# A nanobody against agmatinase, side chain by side chain

The target is agmatinase from Streptomycetaceae.

Target sequence: MAISVQVRTFTGTTETTCTHPAVAAVCSRAANEKLPLLGLIDPYDDTVFNCSQLRALIPELRALANDSAADEAEAVRGILALTAQVERQPHRYLVFNGD

Starting nanobody: EVQLVESGGGLVKPGGSLRLSCAASGRTSSIIIMAWFRQAPGKEREFVSAIFSDGSIYYADSVKGRFTISRDNAKNSLYLQMNSLRAEDTAVYYCAAYLIDDTKSHGGLFRYWGQGTLVTVSS

In silico complex, binder last:
Amino acid sequence: MAISVQVRTFTGTTETTCTHPAVAAVCSRAANEKLPLLGLIDPYDDTVFNCSQLRALIPELRALANDSAADEAEAVRGILALTAQVERQPHRYLVFNGD
Amino acid sequence: EVQLVESGGGLVKPGGSLRLSCAASGRTSSIIIMAWFRQAPGKEREFVSAIFSDGSIYYADSVKGRFTISRDNAKNSLYLQMNSLRAEDTAVYYCAAYLIDDTKSHGGLFRYWGQGTLVTVSS
């Protein structure tokens, strides 16, 4: 199971991709902990978060990083860089692309 | 939980005009983007125009200056005024919506689609 994280425009164009191998483990842990937003990620399809949802998503990411293996913490930092990109540009979306 | 119904398609000569409408029902207060897409036979669906709840409006380069998108929030309706129509504008036109709490998307951002309305531009 492989999950990438992308910044996409509203027309579906991918601008930036994070392919860190530990992203799948981060998403699995979020599901096991039943996190309100990250726990919704579908490992077999696209899951989309808009800029407004990032206000709640970012704390979930940080909580996962605080008590994680080094590779998972590194994956979370990669995802957070993409969240910053979504916040800086209008009409951009954070997409978890499942297999 | 949102339904979209397009209307206004038809046959028109090059240089003519048509006005498309899209009526939205259901959870319309949650819609933050409404958009028009089109699909010509044998081609992939392409973006035409979008209007965001913050008032932002976008057009594909191929339609800028000829098409005007607008929205009537009281009627929950989206419009596309198409002027100076060309043969290459022939397509099925689709209305699409993205809601503030959408997290699922299959093949793109927009989850909700209408059935389409055919526009044919022909001599």

Every structure and binding effect described here is a computed prediction, and none has been measured in an experiment.

## The binder's CDR3 loop

Q: Binder Leu109 rests against target Phe10 and Tyr93. In predicted binding, is p.Leu109His an improvement or a regression over the parent sequence, meaning the best design so far?

A: A regression, so leucine stays. The variant cannot be placed reliably on the target. Polar histidine is probably a poor substitute for a hydrocarbon side chain beside two aromatic rings.

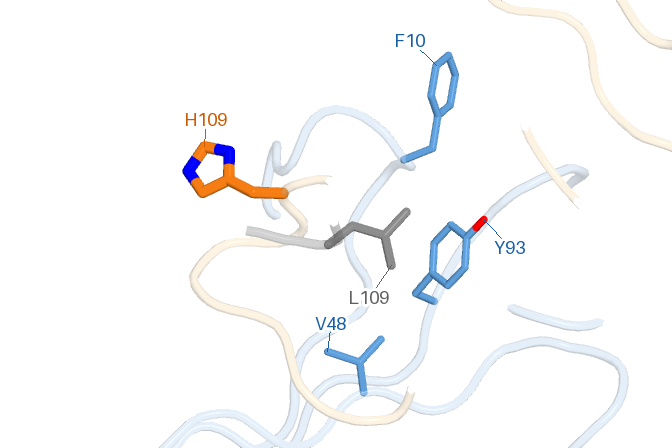
The mutation p.Leu109His, with the old side chain in gray, the new one in orange, and target Phe10, Val48 and Tyr93 in blue. Only one of the repeated predictions is pictured each time, with dashes for its possible hydrogen bonds; only those that persist from model to model count as bonds in the text.

Q: Binder Tyr98 hydrogen-bonds to target Asn50 and lies against it and Tyr93. Binder Thr103 pairs backbones with target Val48 and touches Phe49. Hypothetically, would p.Tyr98Arg/p.Thr103Val make binding worse or better?

A: Worse, by prediction, and both are dropped. No dependable complex emerges. Losing the tyrosine's contacts is a plausible cause, but this step cannot separate the two mutations.

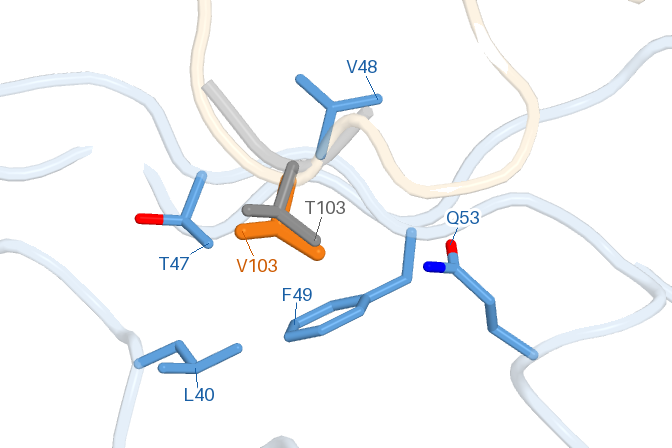
The p.Thr103Val half of the pair, near target Leu40, Thr47, Val48 and Phe49.

Q: Binder His106 makes a hydrogen bond to target Asp45. Keep or toss p.His106Ser?

A: Either, since modelled binding is about the same; the parent sequence stays. Serine finds no lasting partner, and the salt bridge from binder Lys104 to target Asp42 also disappears. These polar contacts seem to contribute little, perhaps because water can replace them.

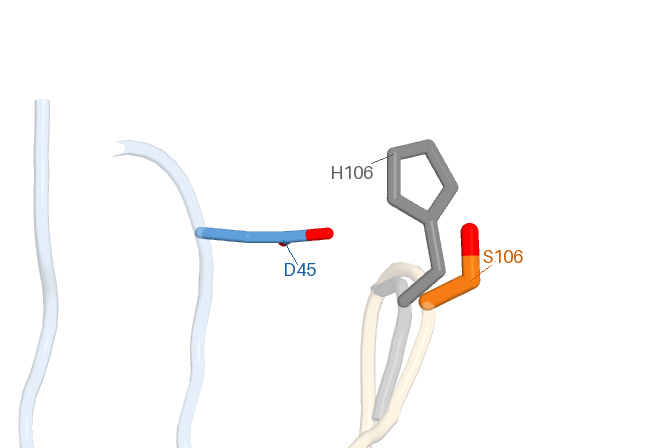
The site of p.His106Ser beside target Asp45.

## Around target Phe10

Q: Binder Phe110 only grazes target Phe10. Does p.Phe110Leu reduce the predicted affinity?

A: Yes, it does, and the mutation is discarded. The binding arrangement becomes uncertain. So faint a contact hardly explains the loss, though the ring may help support the shape of CDR3.

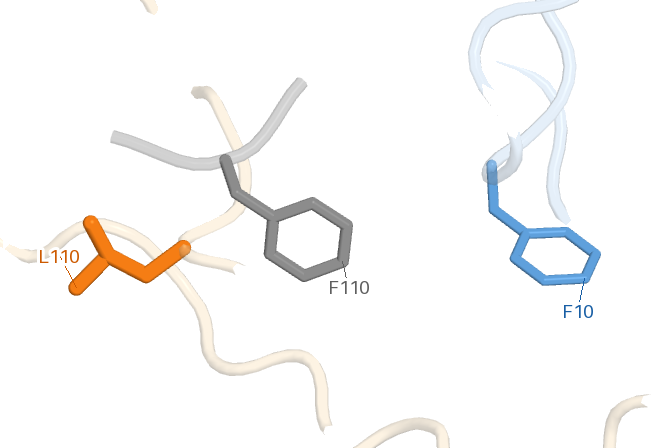
The mutation p.Phe110Leu next to target Phe10.

Q: Starting from that same light contact, is p.Phe110Tyr something I'd regret ordering?

A: No, it improves predicted binding and becomes the parent sequence. Tyr110 packs against target Phe10 and hydrogen-bonds to its backbone, presumably through the added hydroxyl.

The surroundings shift too. Binder Phe37 reaches target Thr11, binder Leu109 reaches target Val48, and the backbone of binder Gly108 bonds to target Arg8. Binder Ser56 and His106 lose their respective hydrogen bonds to target His91 and Asp45, and binder Tyr98 stops packing against target Asn50. The new anchor may settle the loop into a better position overall.

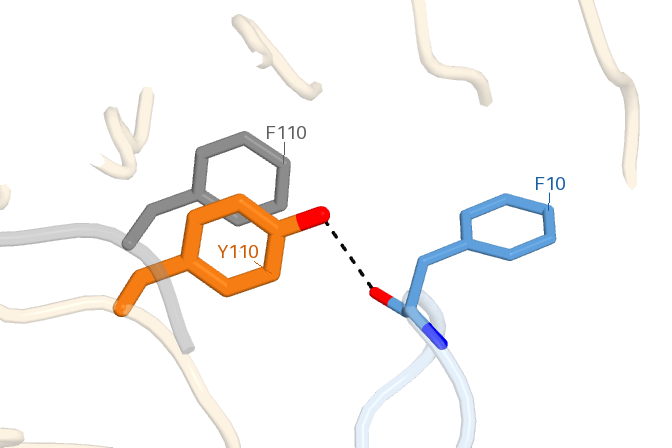
The mutation p.Phe110Tyr next to target Phe10.

Q: Binder Tyr58 leans on target Phe10 and hydrogen-bonds to His91, while binder Thr103 holds target Val48 and Phe49. Is p.Tyr58Val/p.Thr103Lys an improvement or a regression?

A: A large regression in computed binding, so neither is kept. There is no trustworthy bound structure to inspect. Valine lacks tyrosine's reach and hydroxyl, and lysine brings charge beside hydrophobic residues, so either could be responsible.

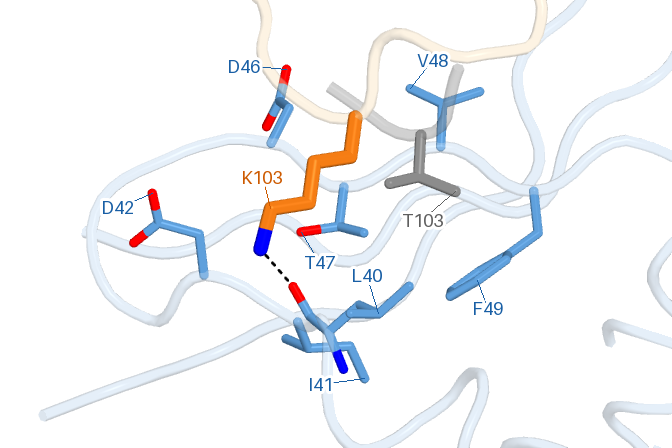
The p.Thr103Lys half of the pair, among target Leu40, Asp42, Val48 and Phe49.

Q: Binder Asp102 brushes target Val48, and binder Tyr110 grips target Phe10 by packing and a hydrogen bond. Would p.Asp102Val/p.Tyr110Ile make this binder worse or better?

A: Far worse in predicted binding, and the pair is dropped. The variant finds no convincing position on the target. Isoleucine has neither ring nor hydroxyl, which makes it a suspect, although the change at 102 could also matter.

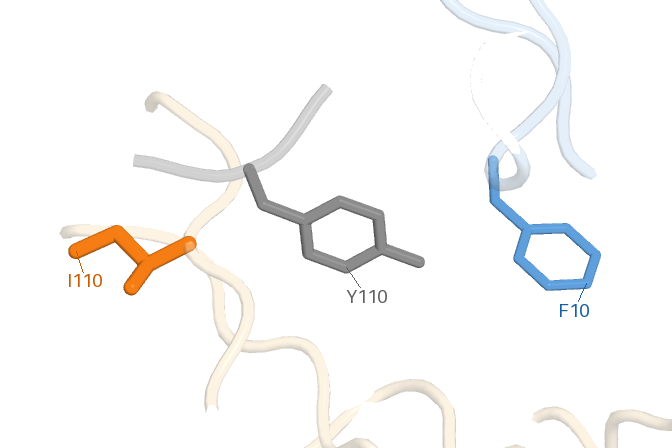
The p.Tyr110Ile half of the pair, with target Phe10.

## Target Val48, Asn50 and Tyr93

Q: Binder Ile32, in CDR1 (counting sequentially along the chain), has no persistent target contact. Binder Ile100, in CDR3, bonds through its backbone to target Asn50. Keep or toss p.Ile32Glu/p.Ile100Ser?

A: Keep; predicted binding improves, and both enter the parent sequence. Glu32 just reaches target Tyr93, and Ser100 retains the backbone bond. These contacts do not explain the gain, and neither mutation can be credited alone.

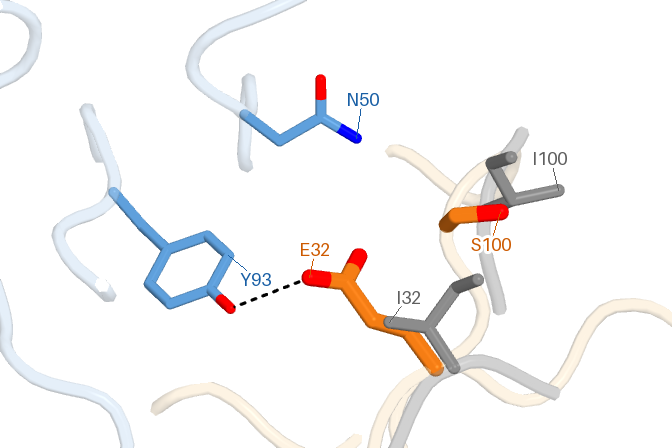
The pair p.Ile32Glu/p.Ile100Ser with target Asn50 and Tyr93.

Q: Binder Thr103 still pairs with the backbone of target Val48 and touches Phe49. Does p.Thr103Val alone reduce the expected affinity?

A: No, it leaves it about as is, and threonine stays. Valine preserves both contacts and adds packing against target Leu40 and Thr47, so the hydroxyl appears dispensable. This points toward p.Tyr98Arg as the trouble in the earlier pair, although the parent sequence has since changed.

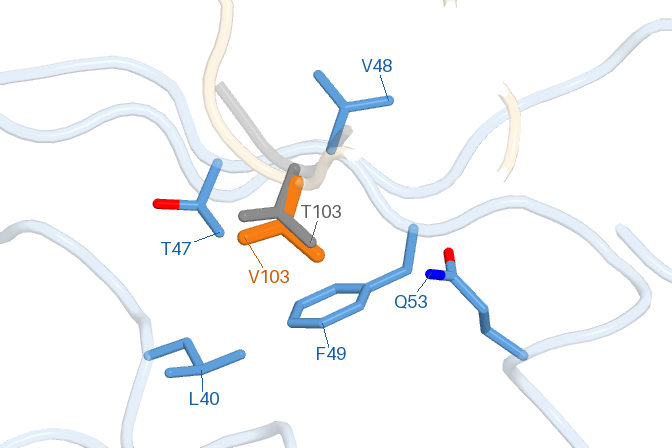
The single mutation p.Thr103Val, near target Leu40, Thr47, Val48 and Phe49.

Q: Binder Ser100 uses its backbone to bond with target Asn50. Would I regret ordering p.Ser100Gly?

A: Not really; modelled binding is essentially unchanged, and serine remains. Glycine makes the same bond, as one might expect of an interaction that needs no side chain.

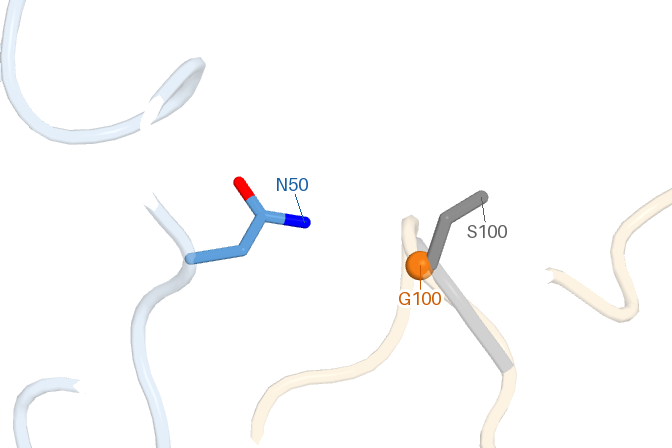
The site of p.Ser100Gly beside target Asn50.

Q: Binder Leu109 sits against target Phe10 and Tyr93. Is p.Leu109Tyr an improvement or a regression over the parent sequence?

A: A severe predicted regression, so it is rejected. No reliable binding mode is found. Taken with histidine, this suggests that the space suits an aliphatic side chain and has trouble accepting a rigid ring bearing polar atoms.

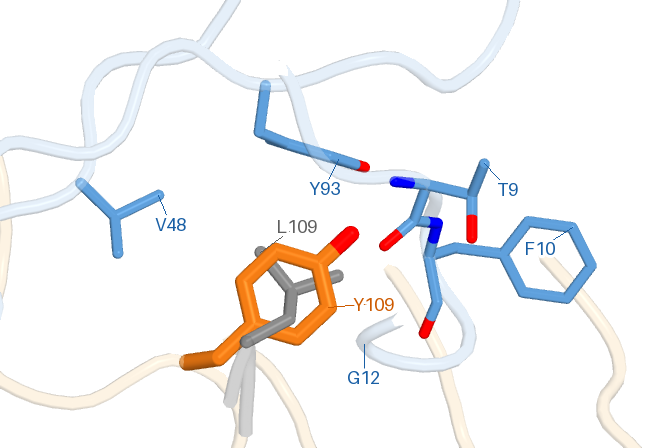
The mutation p.Leu109Tyr among target Thr9, Phe10, Val48 and Tyr93.

Q: Return to binder Ser100 and its backbone bond to target Asn50. Hypothetically, would p.Ser100Asn make binding worse or better?

A: Neither, by prediction, so the parent sequence stands. Asparagine keeps the bond, although binder Tyr110 loses its packing against target Phe10. Serine, glycine and asparagine fare alike, consistent with the backbone doing the work here.

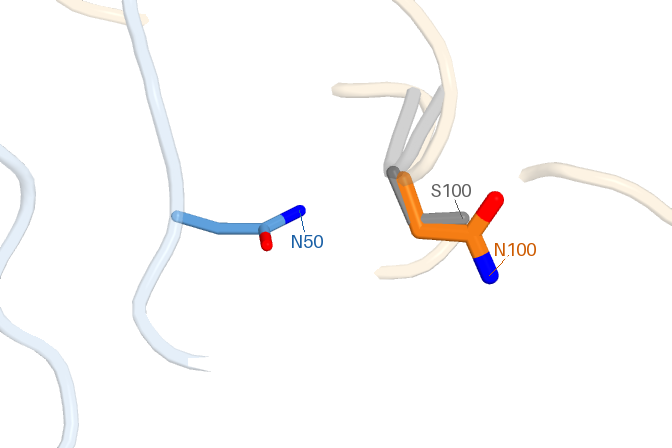
The site of p.Ser100Asn beside target Asn50.

## The target stretch from Leu40 to Phe49

Q: Binder Glu32 skims target Tyr93, and binder Lys104 forms a salt bridge with target Asp42. Keep or toss p.Glu32Leu/p.Lys104Asn?

A: Toss; computed binding worsens. Leu32 still skims target Tyr93, while Asn104 has only a faint contact with target Val48. Binder Thr103 loses both its backbone bond to target Val48 and its packing against Phe49. That loosening of the loop may be the real cost, whichever mutation causes it.

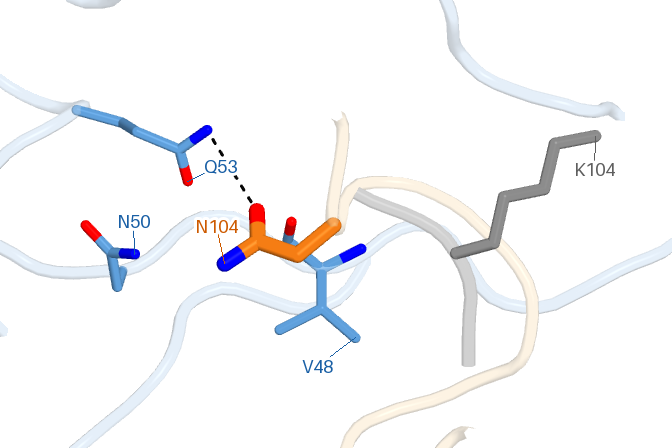
The p.Lys104Asn half of the pair, with the old binder laid onto the new pose, near target Val48, Asn50 and Gln53.

Q: With binder Lys104 again bridging to target Asp42, does p.Lys104Thr reduce the predicted affinity?

A: No, it stays about level, and lysine is retained. Threonine only grazes target Leu40 and Thr47. The salt bridge appears expendable, so its loss alone is unlikely to explain the previous step.

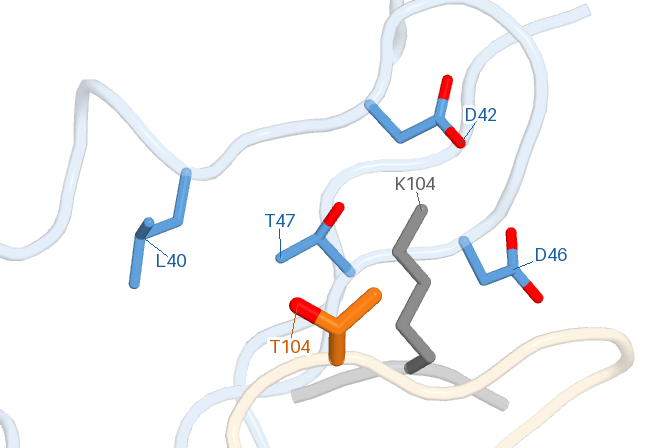
The mutation p.Lys104Thr with target Leu40, Asp42, Asp46 and Thr47.

Q: Binder Tyr58 lies against target Phe10 and His91, hydrogen-bonding to the latter, and binder Thr103 engages target Val48 and Phe49. Is p.Tyr58His/p.Thr103Ile an order I'd regret?

A: Not really; expected binding is much the same, and the pair is not adopted. His58 keeps target Phe10 but lets go of His91. Ile103 preserves threonine's contacts and adds target Leu40 and Thr47. Both may be tolerated, or a gain at one may offset a loss at the other.

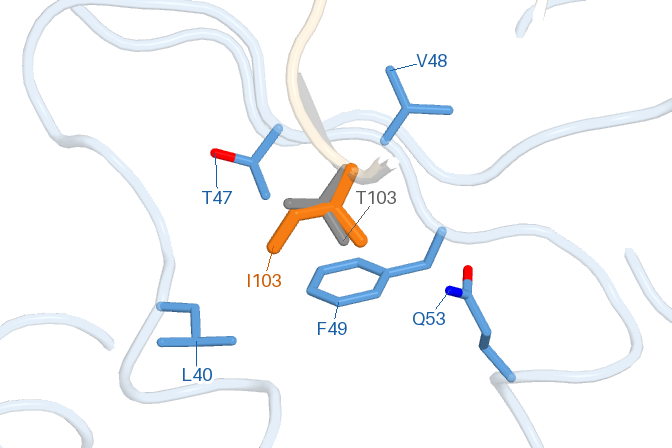
The p.Thr103Ile half of the pair, near target Leu40, Thr47, Val48 and Phe49.

## The rings of target Phe10 and Tyr93

Q: Binder Tyr110 rests on target Phe10 and bonds to its backbone. Is p.Tyr110Ile by itself an improvement or a regression?

A: A large regression in predicted binding, so tyrosine stays. No credible complex is obtained. This mutation could thus account for the earlier loss without help from p.Asp102Val. With leucine also faring poorly, position 110 appears to need an aromatic ring.

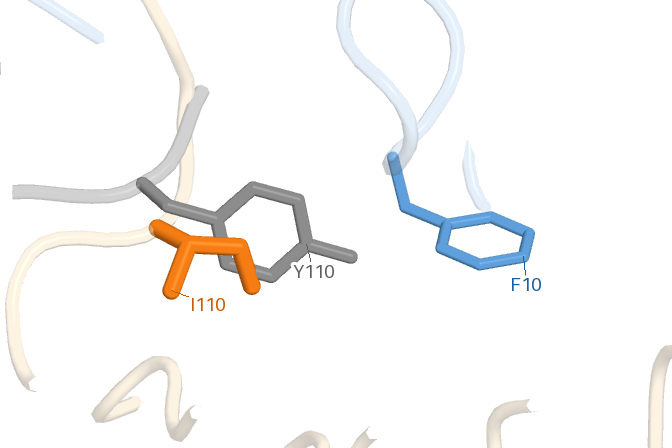
The single mutation p.Tyr110Ile beside target Phe10.

Q: Binder Leu109 contacts target Phe10 and Tyr93. Would p.Leu109Ile make binding worse or better?

A: Far better, by prediction, and it joins the parent sequence. Isoleucine packs against target Val48 as well as both rings. It has the same atoms as leucine but branches nearer the backbone, which probably fits this hydrophobic space more closely than leucine, histidine or tyrosine can.

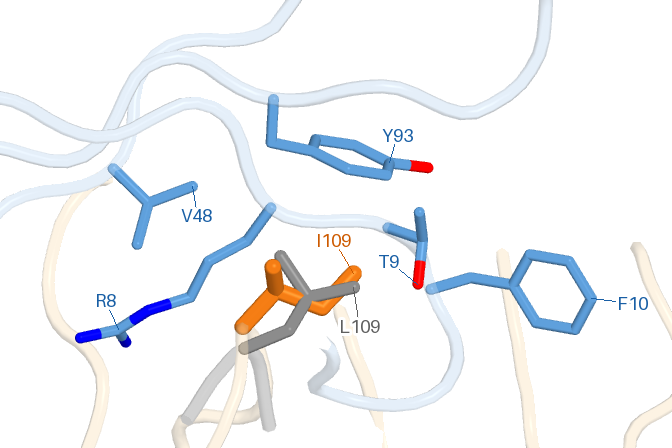
The mutation p.Leu109Ile among target Arg8, Phe10, Val48 and Tyr93.

## Around target Asp46 and Thr47

Q: In this parent sequence, binder Lys104 merely brushes target Asp45 and Asp46. Keep or toss p.Lys104Arg?

A: Either; modelled binding hardly moves, and lysine stays. Arginine hydrogen-bonds to target Thr47 and the backbones of Leu40 and Asp46, and lies against Asp45. The cost of immobilizing a flexible, well-hydrated side chain may cancel what those contacts offer.

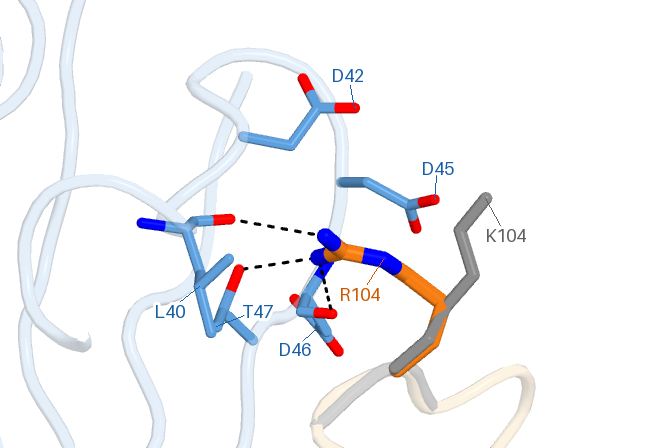
The mutation p.Lys104Arg with target Leu40, Asp45, Asp46 and Thr47.

Q: Binder Thr103 pairs backbones with target Val48 and leans on Phe49. Does p.Thr103Arg reduce the expected affinity?

A: Yes, and it is discarded. Arginine keeps those contacts and adds packing against target Thr47 and Val48, but binder Ser105 loses its backbone pairing with target Asp46. The long, charged side chain may disturb the loop in a way that compact valine and isoleucine do not.

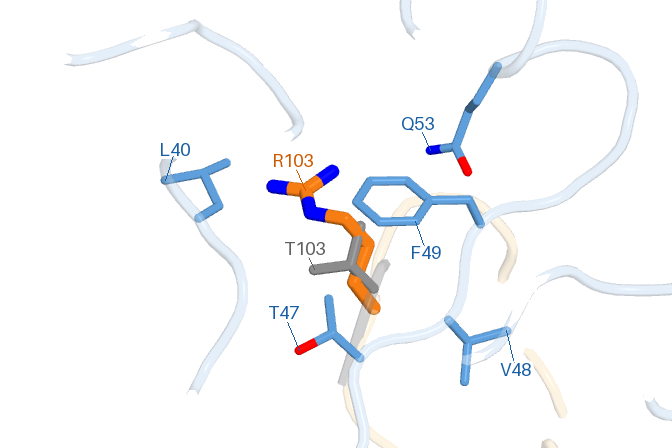
The mutation p.Thr103Arg near target Thr47, Val48 and Phe49.

## The whole interface

The best design carries p.Ile32Glu/p.Ile100Ser/p.Leu109Ile/p.Phe110Tyr. It is predicted to bind far better than the starting nanobody, and its interface is modelled with confidence.

Final sequence: EVQLVESGGGLVKPGGSLRLSCAASGRTSSIEIMAWFRQAPGKEREFVSAIFSDGSIYYADSVKGRFTISRDNAKNSLYLQMNSLRAEDTAVYYCAAYLSDDTKSHGGIYRYWGQGTLVTVSS

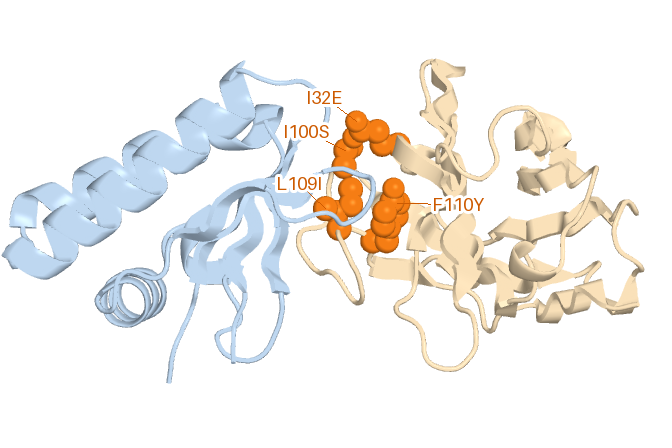
The final complex, with the target in pale blue, the binder in pale orange, and side chains that differ from the start as orange spheres.

The predictions favor a binder that surrounds target Phe10 with hydrophobic side chains. The clearest preferences are isoleucine at binder position 109, which also reaches target Val48 and Tyr93, and tyrosine at 110, which combines a ring with a hydrogen bond. Binder Phe47, Ala50, Phe52 and Tyr58 complete the cluster, while binder Tyr98 engages target Asn50 and Tyr93. Rings at 58 and 98 look worth preserving, though neither was changed alone.

They also favor keeping the backbone bonds from binder positions 100, 103 and 105 to target Asn50, Val48 and Asp46, respectively. Position 100 accepts small or polar residues, with serine having helped as a pair with Glu32, and 103 suits threonine, valine or isoleucine. The changes to avoid are histidine or tyrosine at 109, aliphatic residues at 110 and arginine at 103. Polar contacts from binder side chains 104 and 106 come and go with little effect on predicted binding, so the fit around target Phe10 deserves attention first.